The target was sirohydrochlorin cobaltochelatase from Alcanivoracaceae.

Target sequence: MSKALLIMAHGSRSETANDEFRVLVNTVAESGPGAGQEYVAVLPCFLELANPSLIEAIQQLEHQPVKTVQLYPLFFNKGKHVGRDIPAQVEDARQRFPDLSIELLEYFGNAHGLTSLILQHVGEQA

Starting nanobody (VHH), numbered sequentially along the chain: EVQLVESGGGLVKPGGSLRLSCAASGRTGIIFALAWFRQAPGKEREFVSAIRRNGKTYYADSVKGRFTISRDNAKNSLYLQMNSLRAEDTAVYYCAALDVAIRNYIKDFFDYWGQGTLVTVSS

Predicted starting complex, target first:
Amino acid sequence: MSKALLIMAHGSRSETANDEFRVLVNTVAESGPGAGQEYVAVLPCFLELANPSLIEAIQQLEHQPVKTVQLYPLFFNKGKHVGRDIPAQVEDARQRFPDLSIELLEYFGNAHGLTSLILQHVGEQA
Amino acid sequence: EVQLVESGGGLVKPGGSLRLSCAASGRTGIIFALAWFRQAPGKEREFVSAIRRNGKTYYADSVKGRFTISRDNAKNSLYLQMNSLRAEDTAVYYCAALDVAIRNYIKDFFDYWGQGTLVTVSS
Repeated sequence: MSKALLIMAHGSRSETANDEFRVLVNTVAESGPGAGQEYVAVLPCFLELANPSLIEAIQQLEHQPVKTVQLYPLFFNKGKHVGRDIPAQVEDARQRFPDLSIELLEYFGNAHGLTSLILQHVGEQA
Repeated sequence: EVQLVESGGGLVKPGGSLRLSCAASGRTGIIFALAWFRQAPGKEREFVSAIRRNGKTYYADSVKGRFTISRDNAKNSLYLQMNSLRAEDTAVYYCAALDVAIRNYIKDFFDYWGQGTLVTVSS
């Protein structure tokens, strides 16, 4: 059965910044036989200030054979957004789409390899 | 926004060849895939071919082996080389852009469309 991955950013009033995020999501989708191969769609969404919202992104999947939607918050810190606002939106989405399994993944800032990535990227600029 | 302008349509005899072009401008960085669709008189618009940012190509069965899609990222241009044309290939051909990573290339997911270019295959 097919899954979709939604990657969430906060959103910005700057469409240039939002477009940079959208390009990142498309790059993730193109990463070959890894995680991108197991998803029928990899879509951007925004907590606020930009489209699509979580609900709007799920609506984009209407004609896909999707049973499971995974939401990945691309946030550095837990804070109010990761700790309260995003879980509230996920619960709202579950009520609106009762036939979907909607899973909230751990946010980006909690990733095991983040420290190593930072050091590697800093080191490449020497 | 993304703007798309097709060119290269015309009248061609059966068995002939024609090359379509599509120039993309505007927010082209968000494009995940570029595609050709076509619509014959009295029919629904149908998928012809697509090419992703990573170069992977897709073709409708009816054109596979005869049509070749390609893109030039430096020029933000999409091409369709059509060989061995048949009367059934007569249609208005549309360039379209998809800005989300969805595996299924149905017309409803494409938010950006050109105006179309007419291809007529006739004796």

All structures and effects on binding were computational predictions rather than measurements.

## Mutant 1: A101Y+D108E

Taken as a pair, A101Y+D108E appeared to favor predicted binding, and the mutant became the template. In the binder's CDR3, A101 had rested against target V42 and shared a backbone hydrogen bond with it. Tyrosine kept both interactions and also reached target A29, V40 and A41, probably burying more nonpolar surface. E108 lay against target H63, which the shorter aspartate had only grazed.

Elsewhere, binder R53 gained a hydrogen bond to target T27 and a salt bridge to target E30, and the backbone of binder D99 bonded to target N26. Binder I102 lost contact with target L43. Neither swap could be credited separately.

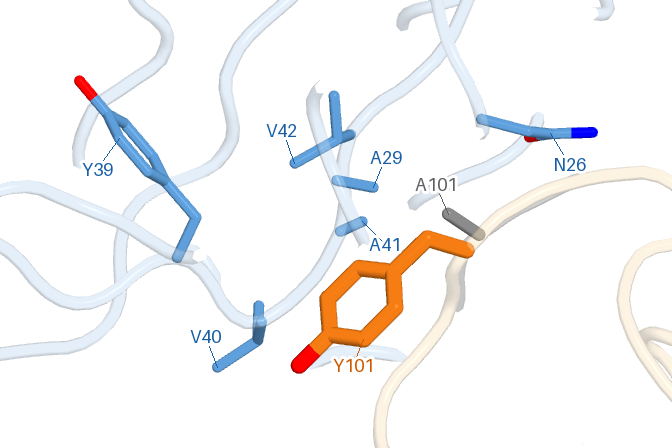
A101Y with target N26, A29 and Y39 to V42, showing the old side chain in gray, the new one in orange and target residues in blue. These views use one predicted model apiece and draw its polar contacts as dashes; some don't hold up in repeat predictions, and the text doesn't count them.

## Mutant 2: F32Y+Y101M

With F32Y+Y101M swapped in, the nanobody was predicted to bind much like the template, which was retained. In CDR1, Y32 stayed against target N26 and E30 and added a hydrogen bond to the latter. M101 preserved tyrosine's packing and backbone bond, suggesting that a long, flexible side chain could cover the same patch. The backbone bond from binder N54 to target E30 was lost, while binder I102 regained target L43.

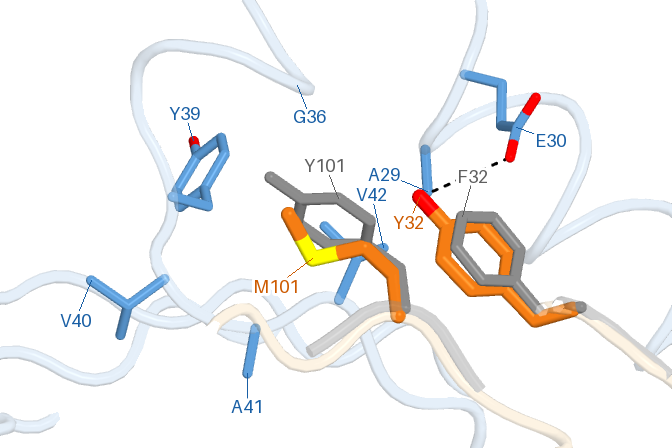
F32Y+Y101M with target A29, E30, G36 and Y39 to V42.

## Mutant 3: N54D+R103Y

Engineering in N54D+R103Y gave the target a far looser predicted partner. In the template, CDR2 residue N54 had contacted target E30, and R103 had hydrogen-bonded to the backbones of target Y39 and V40. The mutant could not be placed reliably on the target, so its contacts offered no explanation, and it was dropped.

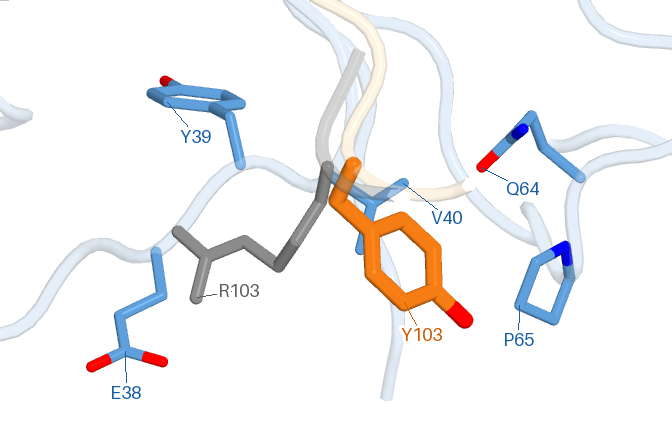
R103Y with target E38, Y39, V40, Q64 and P65.

## Mutant 4: F32P+Y101L

Taken together, F32P+Y101L appeared to disfavor modelled binding strongly. No dependable complex emerged to show what became of F32's contacts with target N26 and E30, or Y101's with the patch around target V42. Proline may have distorted CDR1, or leucine may have fitted the patch poorly. Neither was kept.

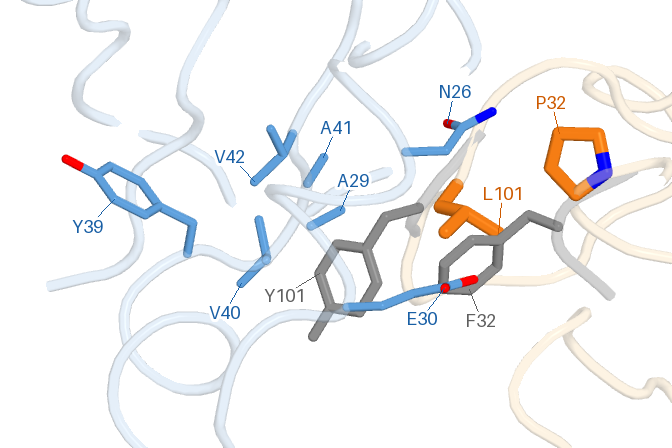
F32P+Y101L with target N26, A29, E30 and Y39 to V42.

## Mutant 5: I30L+Y101E

Swapping in I30L+Y101E left a much weaker predicted binder, which was discarded. In CDR1, I30 had touched target D19 and bonded through its backbone to target N26, but the mutant's binding geometry was uncertain. A carboxylate on the largely nonpolar surface beneath Y101 would plausibly be costly, although I30L could also have contributed.

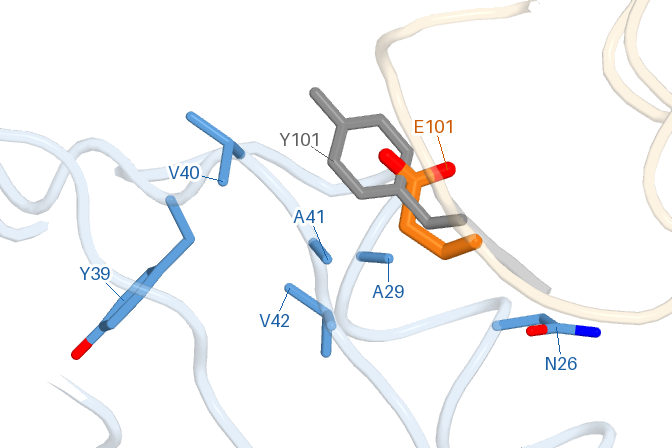
Y101E with target N26, A29 and Y39 to V42.

## Mutant 6: N54D

With only N54D engineered in, the target was predicted to find an essentially unchanged partner, and the template stood. D54 still lay against target E30, but lacked the backbone hydrogen bond and brought two negative charges close together. Tolerance of this swap implicated R103Y, alone or in combination, in the decline of mutant 3.

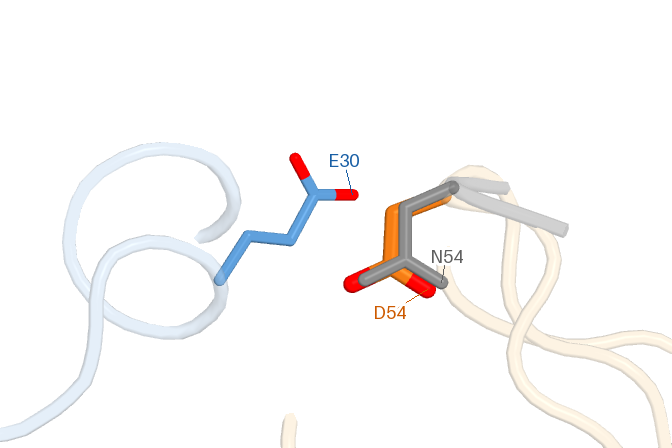
N54D beside target E30.

## Mutant 7: G29S+N104D

As a pair, G29S+N104D appeared to favor computed binding, and both were carried forward. Before and after, binder position 29 only brushed target V23, and position 104 only brushed target Q64. Binder R103 lost its bond to the backbone of target Y39. These contacts did not explain the gain.

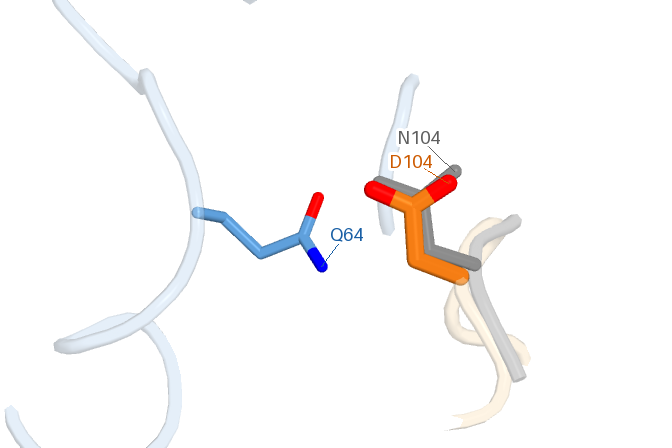
N104D beside target Q64.

## Mutant 8: F109N

With F109N swapped in, the nanobody ended up a stronger predicted binder and became the template. The CDR3 phenylalanine had pressed against target H63 and Q64, whereas asparagine made only glancing contact with these and target Q60. A smaller, polar side chain may have suited this polar surface better despite the reduced packing.

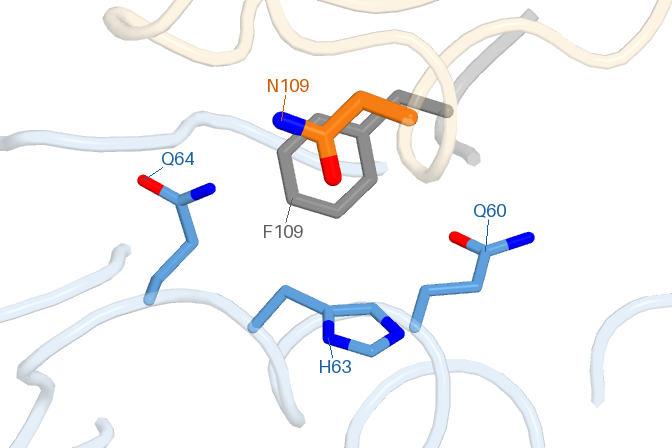
F109N with target Q60, H63 and Q64.

## Mutant 9: N54Y

Introducing N54Y made the nanobody a looser predicted partner, so asparagine was retained. Tyrosine still touched target E30 but lost the backbone bond to it. Binder F32 also lost its packing against target E30, and binder R53 against target N26 and E30, suggesting that the bulky ring displaced its neighbors from the helix.

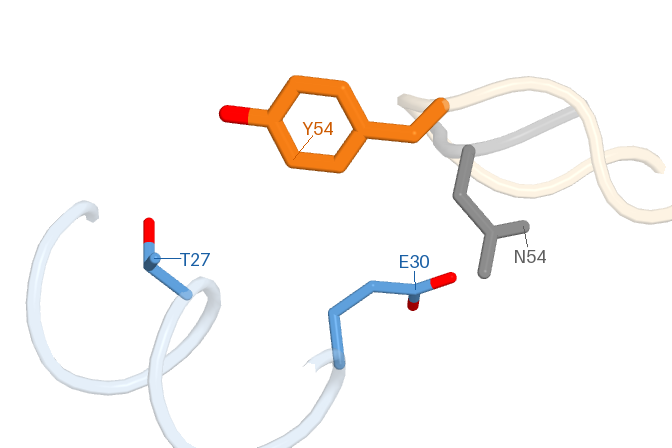
N54Y with target T27 and E30.

## Mutant 10: Y101V+I106N

In combination, Y101V+I106N appeared to disfavor predicted binding sharply and was set aside. V101 touched target N26, A29 and V42 and kept the backbone bond, but no longer reached target V40 or A41. Tyrosine's hydrogen bonds to target Q37 and the Y39 backbone also disappeared. Binder position 106 went from faint contact with target H63 and Q64 to none that persisted, and binder F32 and R53 lost packing along the target helix.

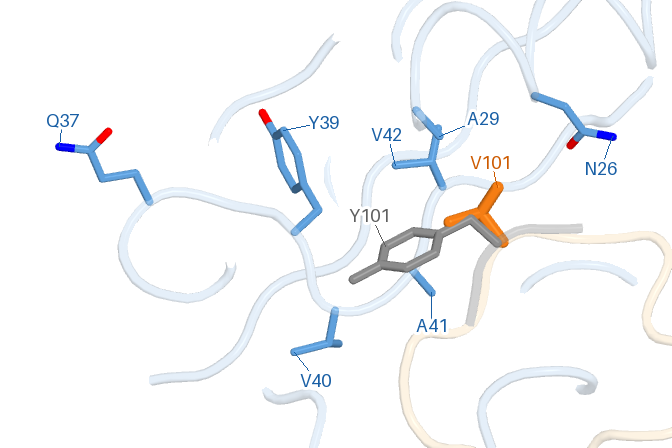
Y101V with target N26, A29, Q37 and Y39 to V42.

## Mutant 11: L34M+Y101F

Swapping in L34M+Y101F left expected binding about level with the template, which stayed in place. Neither residue at binder position 34 engaged the target consistently. F101 retained tyrosine's packing and backbone bond without the hydrogen bonds to target Q37 and Y39, suggesting that the ring mattered more than the hydroxyl.

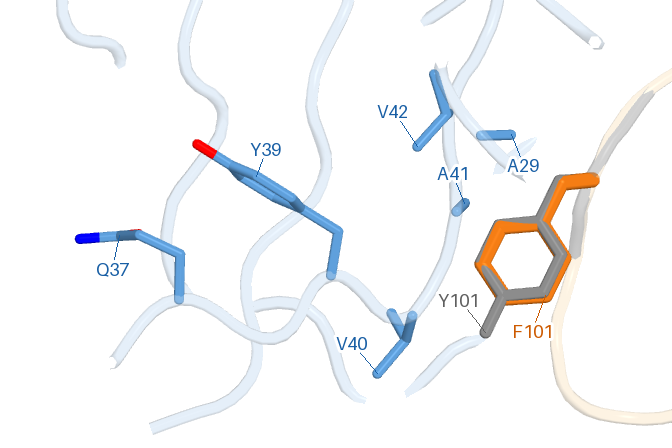
Y101F with target A29, Q37 and Y39 to V42.

## Mutant 12: V100I

With V100I engineered in, the target was predicted to find the nanobody a looser partner, and valine was kept. Both side chains sat against target L43 and P44, and binder N109 even gained a hydrogen bond to target Q64. The contacts gave no clear reason, although the site may have had little room for another carbon.

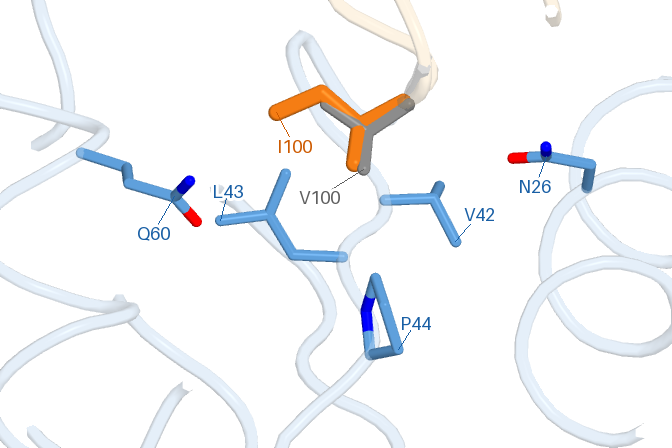
V100I with target N26, V42, L43, P44 and Q60.

## Mutant 13: D99L+R103E

Taken together, D99L+R103E appeared to favor modelled binding, and both entered the template. L99 kept the backbone hydrogen bond to target N26, and E103 kept the packing and backbone pairing with target V40. The unchanged contacts left the gain unexplained, but bonding through the main chain may have been why such different side chains were accepted.

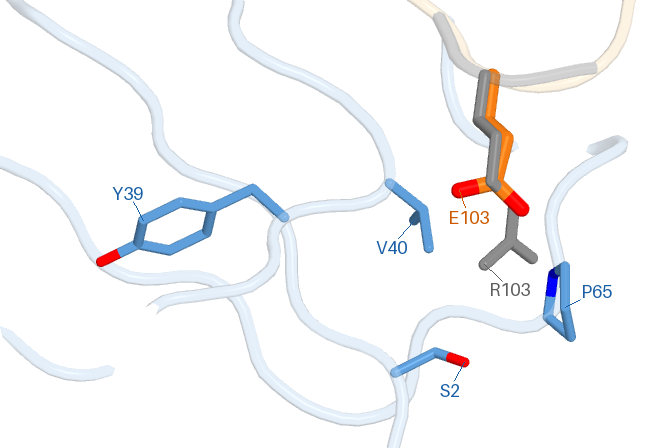
R103E with target S2, Y39, V40 and P65.

## Mutant 14: Y101M+E108L

With Y101M+E108L swapped in, the nanobody ended up a far weaker predicted binder and was not carried forward. M101 covered the same patch as tyrosine but lacked its bond to the backbone of target Y39. L108 lost contact with target H63, and binder R53 lost its bond to target T27. Because methionine had been tolerated in mutant 2, E108L was the likelier cause, although the backgrounds differed.

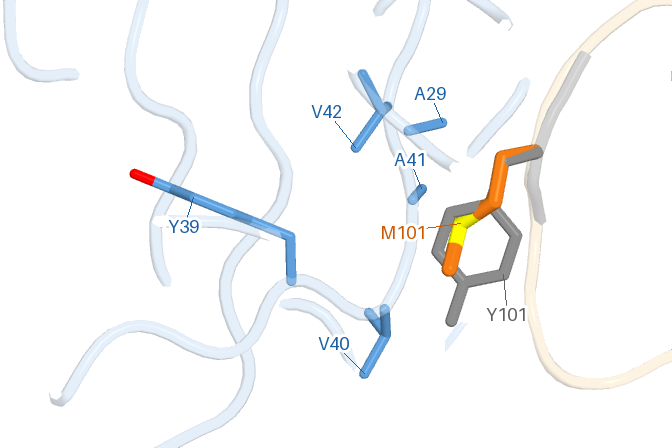
Y101M with target A29 and Y39 to V42.

## Mutant 15: S29I+I31V

Building S29I+I31V into CDR1 gave the target a much looser predicted partner, and the template was retained. Binder position 29 lost its slight contact with target V23, while position 31 shifted from grazing target N26 to resting on target D19. Between them, I30 lost its packing against target D19 and R22 and its backbone bond to target N26. The loop had apparently moved, and new helix contacts from binder L99 and Y101 did not compensate.

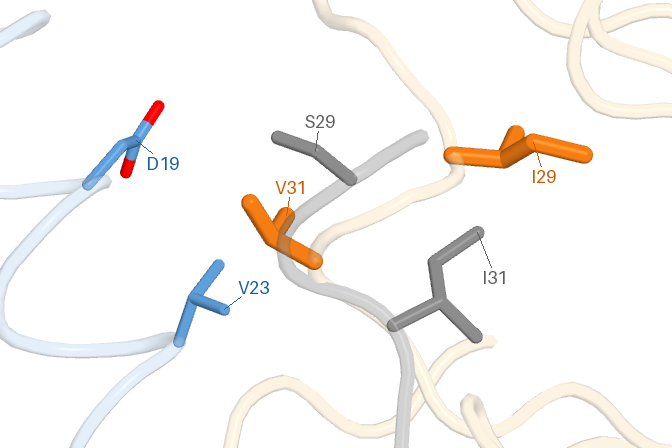
S29I+I31V with target D19 and V23.

## Mutant 16: Y101V

Taken on its own, Y101V appeared to disfavor predicted binding strongly and was not kept. Valine preserved the backbone bond to target V42 but packed only against target N26 and A29, leaving the V40 to V42 surface and losing the bond to target Y39. Binder I30, R53 and N54 also lost interactions with the helix. This short, branched side chain apparently could not span helix and strand, which may account for much of the decline in mutant 10.

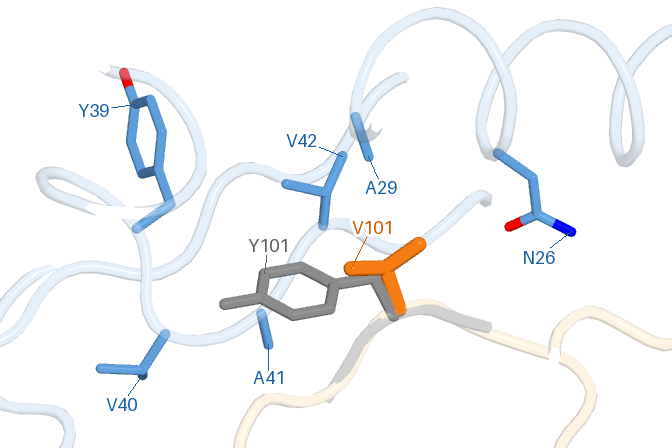
Y101V with target N26, A29 and Y39 to V42.

## Best design and target preferences

The highest-ranked design carried A101Y+D108E+G29S+N104D+F109N+D99L+R103E. Its interface was modelled with confidence, and it was predicted to bind far better than the starting nanobody.

Final sequence: EVQLVESGGGLVKPGGSLRLSCAASGRTSIIFALAWFRQAPGKEREFVSAIRRNGKTYYADSVKGRFTISRDNAKNSLYLQMNSLRAEDTAVYYCAALLVYIEDYIKENFDYWGQGTLVTVSS

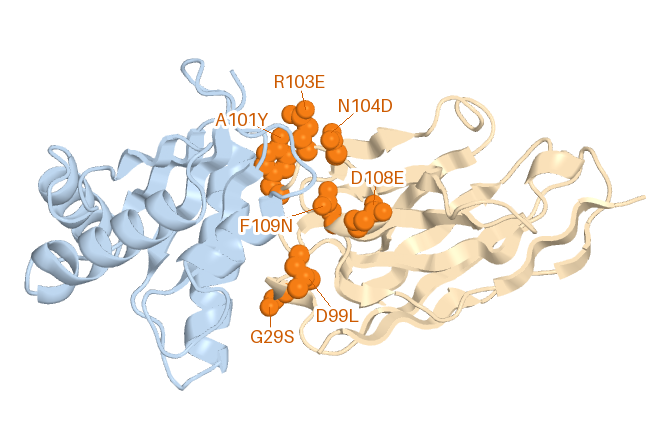
The final complex, with the target in pale blue, the binder in pale orange and side chains that differ from the start as orange spheres.

The predictions favored a CDR3 that paired with the target backbone at V42 and V40, through binder positions 101 and 103. At 101 they favored a large, mostly nonpolar side chain reaching from target A29 to V40, A41 and V42. Tyrosine served, phenylalanine appeared comparable, and methionine was tolerated in one of two pairings. Valine was preferred to isoleucine at binder position 100, and asparagine to phenylalanine at 109. Glutamate at 108, against target H63, was supported only by paired swaps, as were binder S29, L99, E103 and D104.

Along the target helix, the favored arrangement placed binder R27 in salt bridges with target E15 and D19, and binder I30 against target D19 and R22. The binder's aromatic F32, basic R53 and small, polar N54 gathered around target E30.

The predictions argued against valine at binder position 101, tyrosine at 54 and probably tyrosine at 103. Less conclusively, because they came in pairs, they disfavored glutamate or leucine at 101, leucine at 108, proline at 32, and CDR1 swaps that drew I30 away from the helix.